A nanobody against a Holdemanella DUF6291 domain-containing protein

A tryptophan on one of the target's helices was the most distinctive residue of the site, set among leucine, cysteine and a run of polar and charged side chains. The target was a DUF6291 domain-containing protein from Holdemanella, possibly just one domain of it, and the binder was a nanobody. All structures and binding outcomes here were computed, and none was measured.

Target sequence: MVDNSKPKTQKIGMVVYFDWIDTLDSLSDKQSSDLMKHILKYGKSLYEGTEIAPPSDPFVKLAFQTMKGQLDRDYQKWLNKCEQNKRNIMKRYNKDESNFDPLNP

Starting nanobody, numbered sequentially along the chain: QVQLVESGGGLVQSGDSLRLSCTASGRTSILILRGWYRQAPGKRRELVADISRSGDTAYADSVKGRFTISRDNTKDTVYLQMNSLKPEDTAVYYCNAWGPVGGRDYWGKGTQVTVSS

Co-folded model of the target and the binder:
Amino acid sequence: MVDNSKPKTQKIGMVVYFDWIDTLDSLSDKQSSDLMKHILKYGKSLYEGTEIAPPSDPFVKLAFQTMKGQLDRDYQKWLNKCEQNKRNIMKRYNKDESNFDPLNP
Amino acid sequence: QVQLVESGGGLVQSGDSLRLSCTASGRTSILILRGWYRQAPGKRRELVADISRSGDTAYADSVKGRFTISRDNTKDTVYLQMNSLKPEDTAVYYCNAWGPVGGRDYWGKGTQVTVSS
């Protein structure tokens, strides 16, 4: 049961993209492993609000640039959804026309 | 690491206009800029105007038709155009943002708007 006073903020997975295949195929096995690990860590860091160091291998760093754009875009879509959920909950919670105040949860 | 900076406040005459801006800096990717609140002395902080990421707006009844909120996502900035200002609009105006990770509200330091008759 969803608590109407709290927006959902947990995220436990991410989308991966078929267009990554050509990039992974162009890298060594070690570079591909490092890239996939970095993608997951970076994706997780967005939803947790934490920072991570960029990849140290310059080829992995370069390959990650396009994937970073896709992950950043997915994160922005998730923010939009969270915002919509929060606005809908706040409207229901504070629907008294004299007392709309999102600081009063 | 995250900062909201308001600007554009001041002392004006009744009937004048002001434009407030609020720019987010730092790790702005973890924030959703929401809009403007105000607080007059001895009163509760109240919503003035709110704008969603998609551009949907909401206004307090006392400012409808006079105030317009807008946003520029490329600059991490929200604006409040305040026309036909009245003495009762006198307040400190605060920018608000929300971070969905942790459910935290973020506030600017505020900008004073004073409207004399």
């Amino acid at each position: 049961m969803v608590d109407n006073s709290k927006p959902k903020t947990q995220k436990i997975g991410m989308v991966v993209y078929f267009d990554w295949i050509d990039t992974l195929d162009s890298l060594s096995d070690k570079q591909s492993s490092d890239l996939m690990k970095h993608i997951l860590k970076y994706g997780k860091s967005l939803y947790e609000g934490t920072e991570i160091a960029p990849p140290s291998d310059p080829f992995v760093k370069l390959a990650f640039q396009t994937m970073k754009g896709q992950l950043d875009r997915d994160y922005q879509k998730w923010l939009n959804k969270c915002e919509q959920n929060k606005r809908n909950i706040m409207k229901r919670y504070n629907k008294d026309e004299s007392n709309f105040d999102p600081l009063n949860p | 690491q995250v900062q909201l900076v308001e600007s554009g406040g001041g002392l004006v005459q009744s009937g004048d206009s002001l434009r407030l801006s609020c720019t987010a800096s730092g790790r702005t990717s973890i924030l959703i800029l929401r809009g403007w609140y105000r607080q007059a002395p001895g009163k509760r902080r109240e919503l003035v105007a709110d704008i969603s990421r998609s551009g949907d707006t909401a206004y307090a009844d006392s400012v409808k038709g006079r105030f317009t909120i807008s946003r520029d996502n490329t600059k991490d900035t929200v604006y409040l155009q305040m026309n036909s200002l009245k003495p009762e609009d006198t307040a400190v105006y605060y920018c608000n943002a929300w971070g969905p990770v942790g459910g935290r509200d973020y506030w600017g330091k505020g900008t004073q708007v004073t409207v004399s008759s």

In the starting model, the binder's CDR3 lay against the target's Trp78, Cys82 and Lys86, while CDR1 and CDR2 reached the helical stretch from Tyr75 to Arg87. The binder's Asp50 formed a salt bridge with that arginine, and its framework residues Arg45 and Trp107 rested on the target's Leu103. Each mutant was built on the best design so far, called the reference, and compared with it.

Carrying V101N, the binder was predicted to bind less well than the reference. Val101 in CDR3 had rested against the target's Trp78, and the mutant could not be placed reliably. Trading a small hydrophobic group for an amide may have cost packing that nothing in this background replaced.

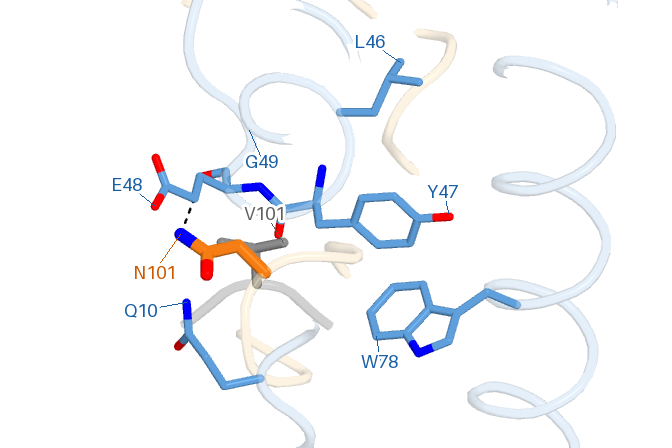
V101N near the target's Tyr47 and Trp78, with the old side chain gray, the new one orange and target residues blue. In every panel, a dashed line is a polar contact in that particular model; the discussion ignores those that don't recur across predictions.

R53T was flagged for a predicted loss of affinity. Arg53 in CDR2 had hydrogen-bonded to the target's Gln76 and Asn80, lain against Leu79, Asn80 and Glu83, and bonded to Glu83 through its backbone. No dependable pose emerged with threonine, which was probably too short to span these partners.

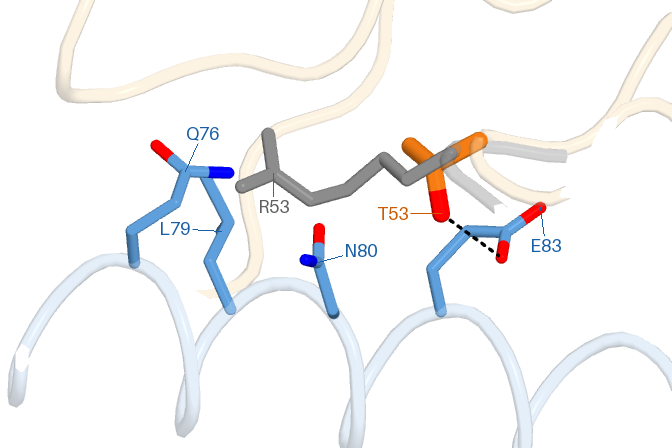
R53T with the target's Gln76, Leu79, Asn80 and Glu83.

When P100L was examined, predicted binding was greatly diminished. Pro100 in CDR3 had fitted against the target's Trp78 and Cys82, and the leucine mutant's position was uncertain. Since leucine is also hydrophobic, the ring's compact shape or its restraint of the loop was probably what mattered.

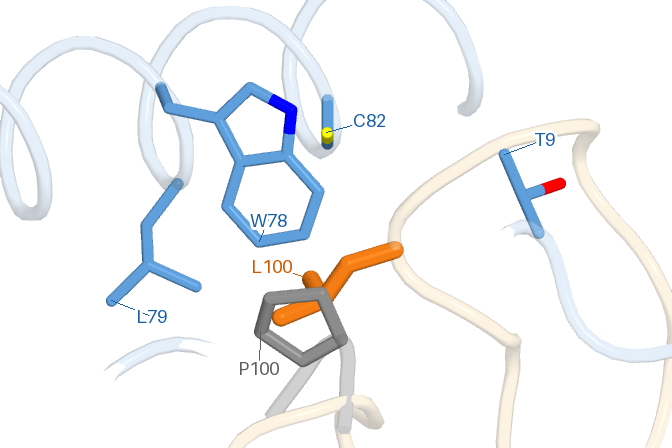
P100L with the target's Thr9, Trp78, Leu79 and Cys82.

Swapped into the reference, R53H severely impaired modelled binding and left no trustworthy pose. Histidine can form hydrogen bonds, but it is shorter than arginine and mostly uncharged, so it may have failed to reach the target's Gln76 and Asn80 or to complement Glu83.

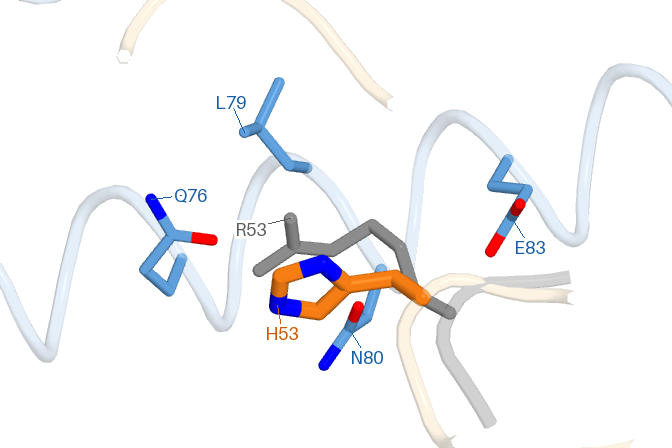
R53H beside the target's Gln76, Asn80 and Glu83.

With D105G, predicted binding went down sharply. Asp105 in CDR3 had made no consistent contact with the target, so the contacts did not explain why the mutant lacked a settled pose. An effect on loop shape was one possibility.

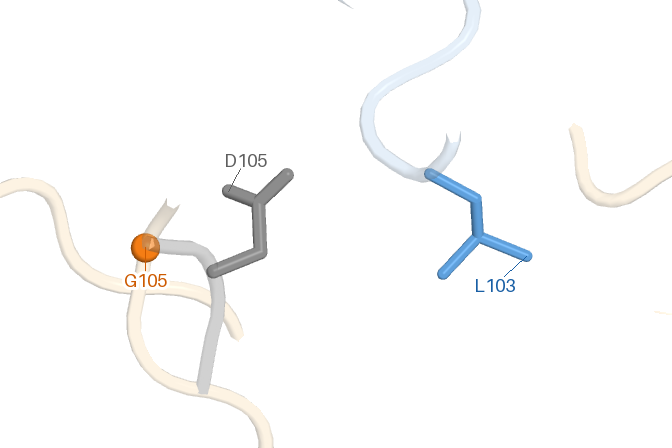
D105G with the target's Leu103.

Carrying I32L, the binder was expected to bind far more weakly than the reference. Ile32 in CDR1 had sat against the target's Leu79 and Glu83, and the model could not dock the mutant with confidence. The two side chains are isomers, which suggested that the position of the branch mattered.

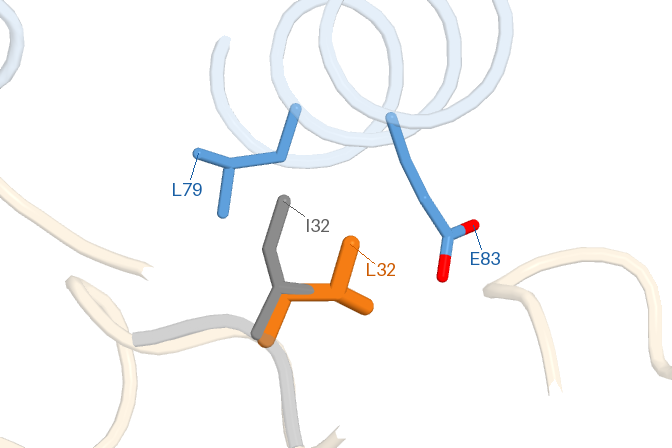
I32L, laid onto the earlier design's pose, with the target's Leu79 and Glu83.

The pair I32M and W98D was flagged for a large predicted affinity loss, with no reliable pose. Methionine replaced the branched side chain facing the target's Leu79 and Glu83, while aspartate removed the broad CDR3 ring that had covered Cys82 and Lys86. A possible attraction to that lysine apparently did not compensate, though neither substitution could be blamed individually.

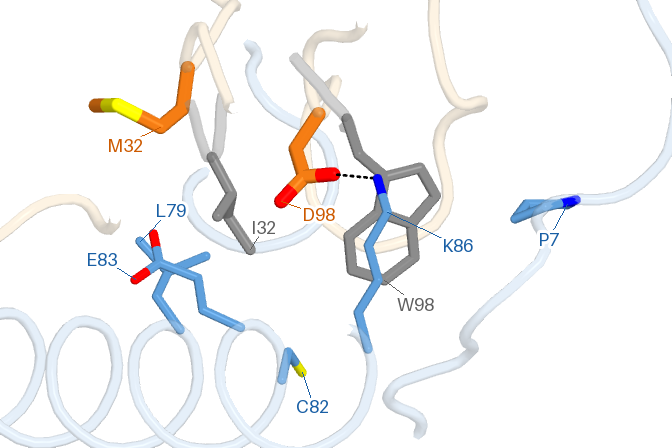
W98D and I32M with the target's Leu79, Cys82, Glu83 and Lys86.

R53Y was examined, and computed binding was diminished by it. The mutant's placement was unresolved. Tyrosine offers length and a hydroxyl, but its rigid, neutral ring seemed a poor stand-in for a flexible arginine bonding to both Gln76 and Asn80 of the target.

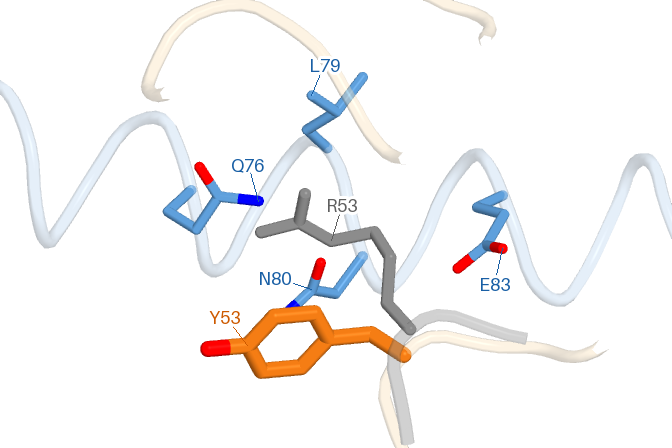
R53Y against the target's Gln76, Leu79, Asn80 and Glu83.

Introduced together, R27H and D105I strongly impaired predicted binding, and no convincing complex resulted. Arg27 in CDR1 had only brushed the target's Gly49 and Thr50, and Asp105 had no regular partner, so the contacts explained little. The earlier result with D105G made loss of the aspartate a suspect, without clearing R27H.

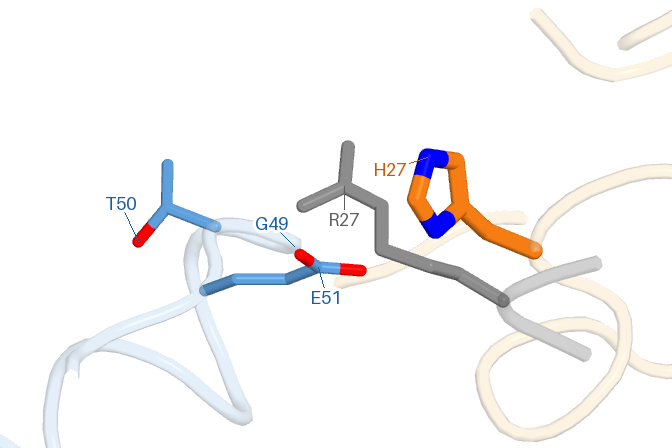
R27H near the target's Gly49, Thr50 and Glu51.

With V101Y, expected binding went down steeply. The valine's contact with the target's Trp78 gave way to an uncertain pose. Aromatic rings often stack well, but tyrosine may have been too bulky for this spot.

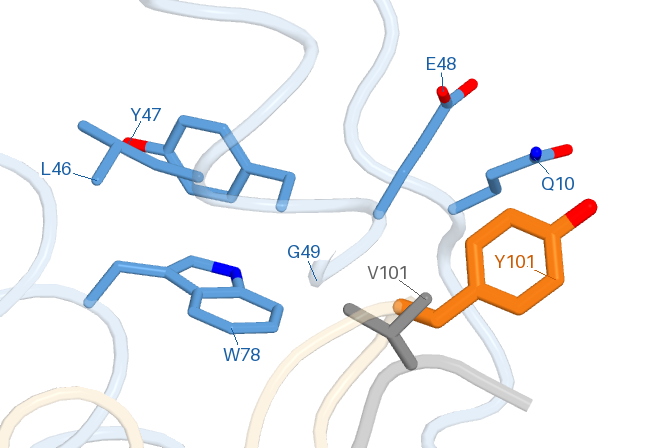
V101Y with the target's Gln10, Tyr47 and Trp78.

Carrying D56S, the binder was improved in predicted binding, and it became the reference. Asp56 in CDR2 had no lasting target contact, and serine only grazed the target's Arg87. So light a touch hardly explained the gain, particularly as an acid might have been expected to suit an arginine.

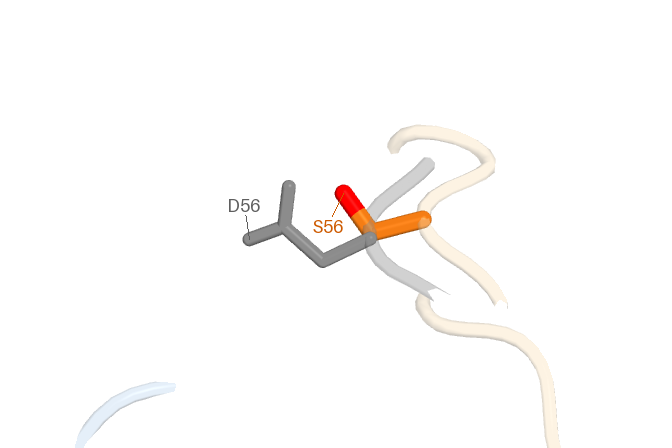
D56S, with no target residue close enough to be drawn.

P100D drew a flag for a large predicted drop in affinity. In the new reference, Pro100 lay against the target's Trp78, Leu79 and Cys82, and its backbone hydrogen-bonded to Thr9. Aspartate yielded no credible pose. Like leucine it gave up the proline ring, and it also brought a charge to a nonpolar patch.

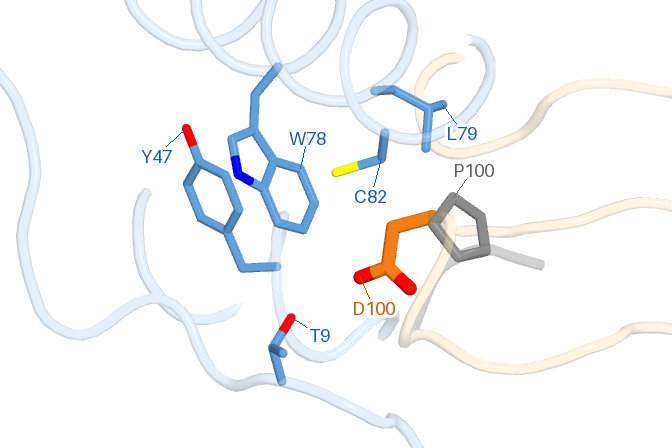
P100D among the target's Thr9, Trp78, Leu79 and Cys82.

R53T was examined again, now alongside Ser56, and predicted binding was greatly diminished. Arg53 had kept its hydrogen bonds to the target's Gln76, Asn80 and Glu83 in this reference, whereas the mutant again could not be positioned. The apparent need for arginine's reach held in both backgrounds.

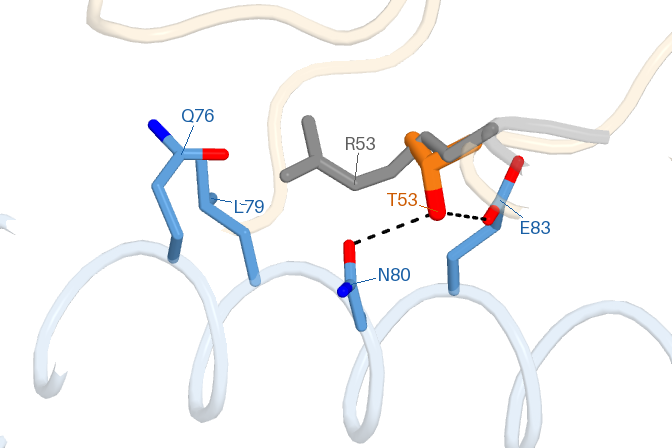
R53T with the target's Gln76, Leu79, Asn80 and Glu83.

Swapped into the reference, G99A boosted modelled binding and was carried forward with D56S. Neither glycine nor alanine at this CDR3 position touched the target consistently. Alanine restricts the backbone more, so it may have steadied the loop between the binder's Trp98 and Pro100.

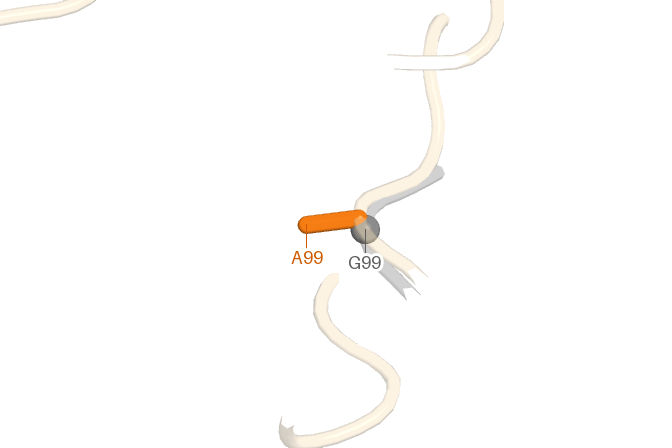
G99A, with no target residue near enough to be shown.

With S29G and R34E together, predicted binding went down heavily, and the pose became unreliable. The backbone of Ser29 in CDR1 had hydrogen-bonded to the target's Tyr75, while Arg34 had sat near the like-charged Lys86. Reversing that charge looked attractive on paper, but glycine may have loosened the loop, or the arginine may have had a structural role. The two effects could not be separated.

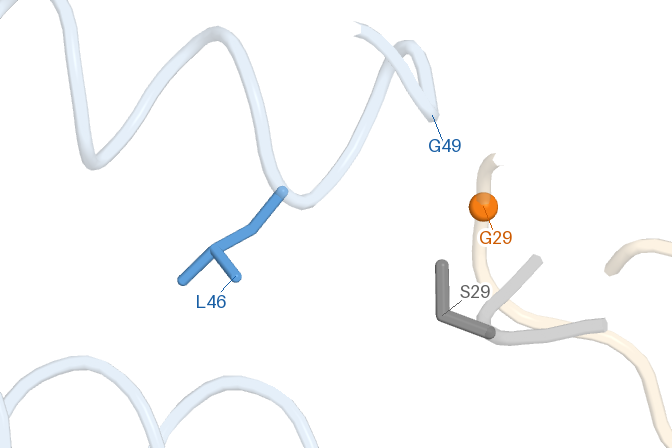
S29G, laid onto the earlier design's pose, near the target's Leu46 and Gly49.

Carrying V101N and G103N, the binder was predicted to bind better than the reference, and both substitutions were kept. Asn101 retained valine's packing on the target's Trp78 and added hydrogen bonds to the backbone of Lys11 and Tyr47. Gly103, also in CDR3, had skimmed the target's Pro7, and Asn103 lightly touched Thr9 and Lys86 as well. Elsewhere, the binder's Arg27 settled against Gly49, and Pro100 lost its backbone bond to Thr9. Because V101N alone had scored worse in the starting design, the amide's value probably depended on its surroundings, whether G103N, the earlier substitutions or both.

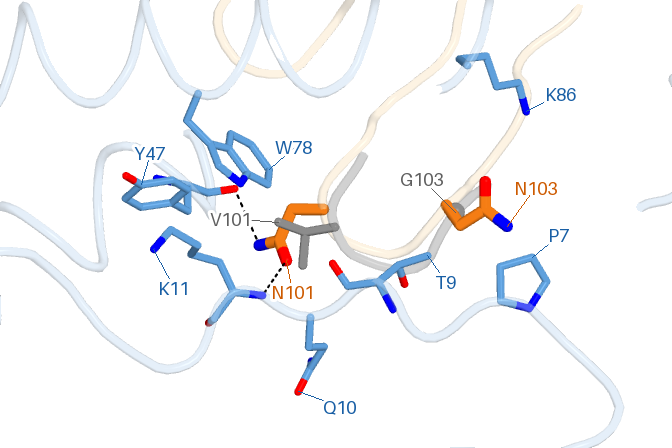
V101N and G103N with the target's Pro7, Thr9, Lys11, Tyr47, Trp78 and Lys86.

That mutant, combining D56S, G99A, V101N and G103N, was the best design overall. Its predicted binding was far better than that of the starting nanobody, although confidence in the modelled interface was only moderate.

Final sequence: QVQLVESGGGLVQSGDSLRLSCTASGRTSILILRGWYRQAPGKRRELVADISRSGSTAYADSVKGRFTISRDNTKDTVYLQMNSLKPEDTAVYYCNAWAPNGNRDYWGKGTQVTVSS

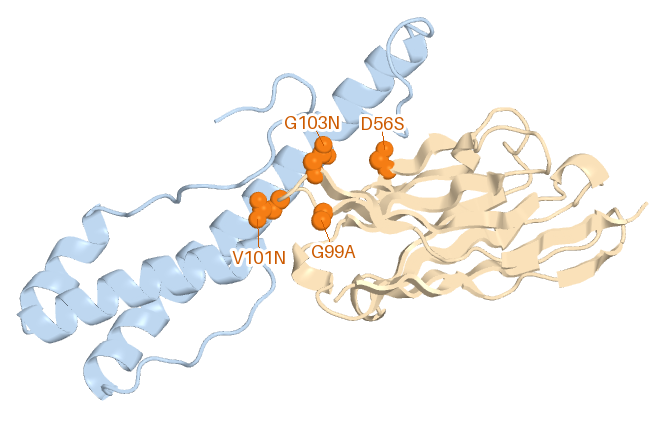
The final complex, with the target pale blue, the binder pale orange and side chains that differ from the start as orange spheres.

The predictions favored a binder that covered the target's helix around Trp78 with closely fitting side chains. They preferred a proline at binder position 100 against Trp78, Leu79 and Cys82, a beta-branched isoleucine at 32 against Leu79 and Glu83, and a long, positively charged arginine at 53 for Gln76, Asn80 and Glu83. Position 101 suited a modest side chain on Trp78, with asparagine reaching the target's backbone when accompanied by Ser56, Ala99 and Asn103. The binder's Trp98 on Cys82 and Lys86, its Ser29 backbone bond to Tyr75 and its Asp50 salt bridge to Arg87 also persisted, though none was tested alone.

The predictions argued against shorter or aromatic replacements for the binder's Arg53, leucine or aspartate at 100, leucine at 32, tyrosine at 101 and removal of Asp105 despite its lack of steady contacts. Both mutants that put an acid near the target's Lys86 also fared poorly, each with a second substitution present. The predicted gains came from small changes in CDR2 and CDR3 that left the central packing intact.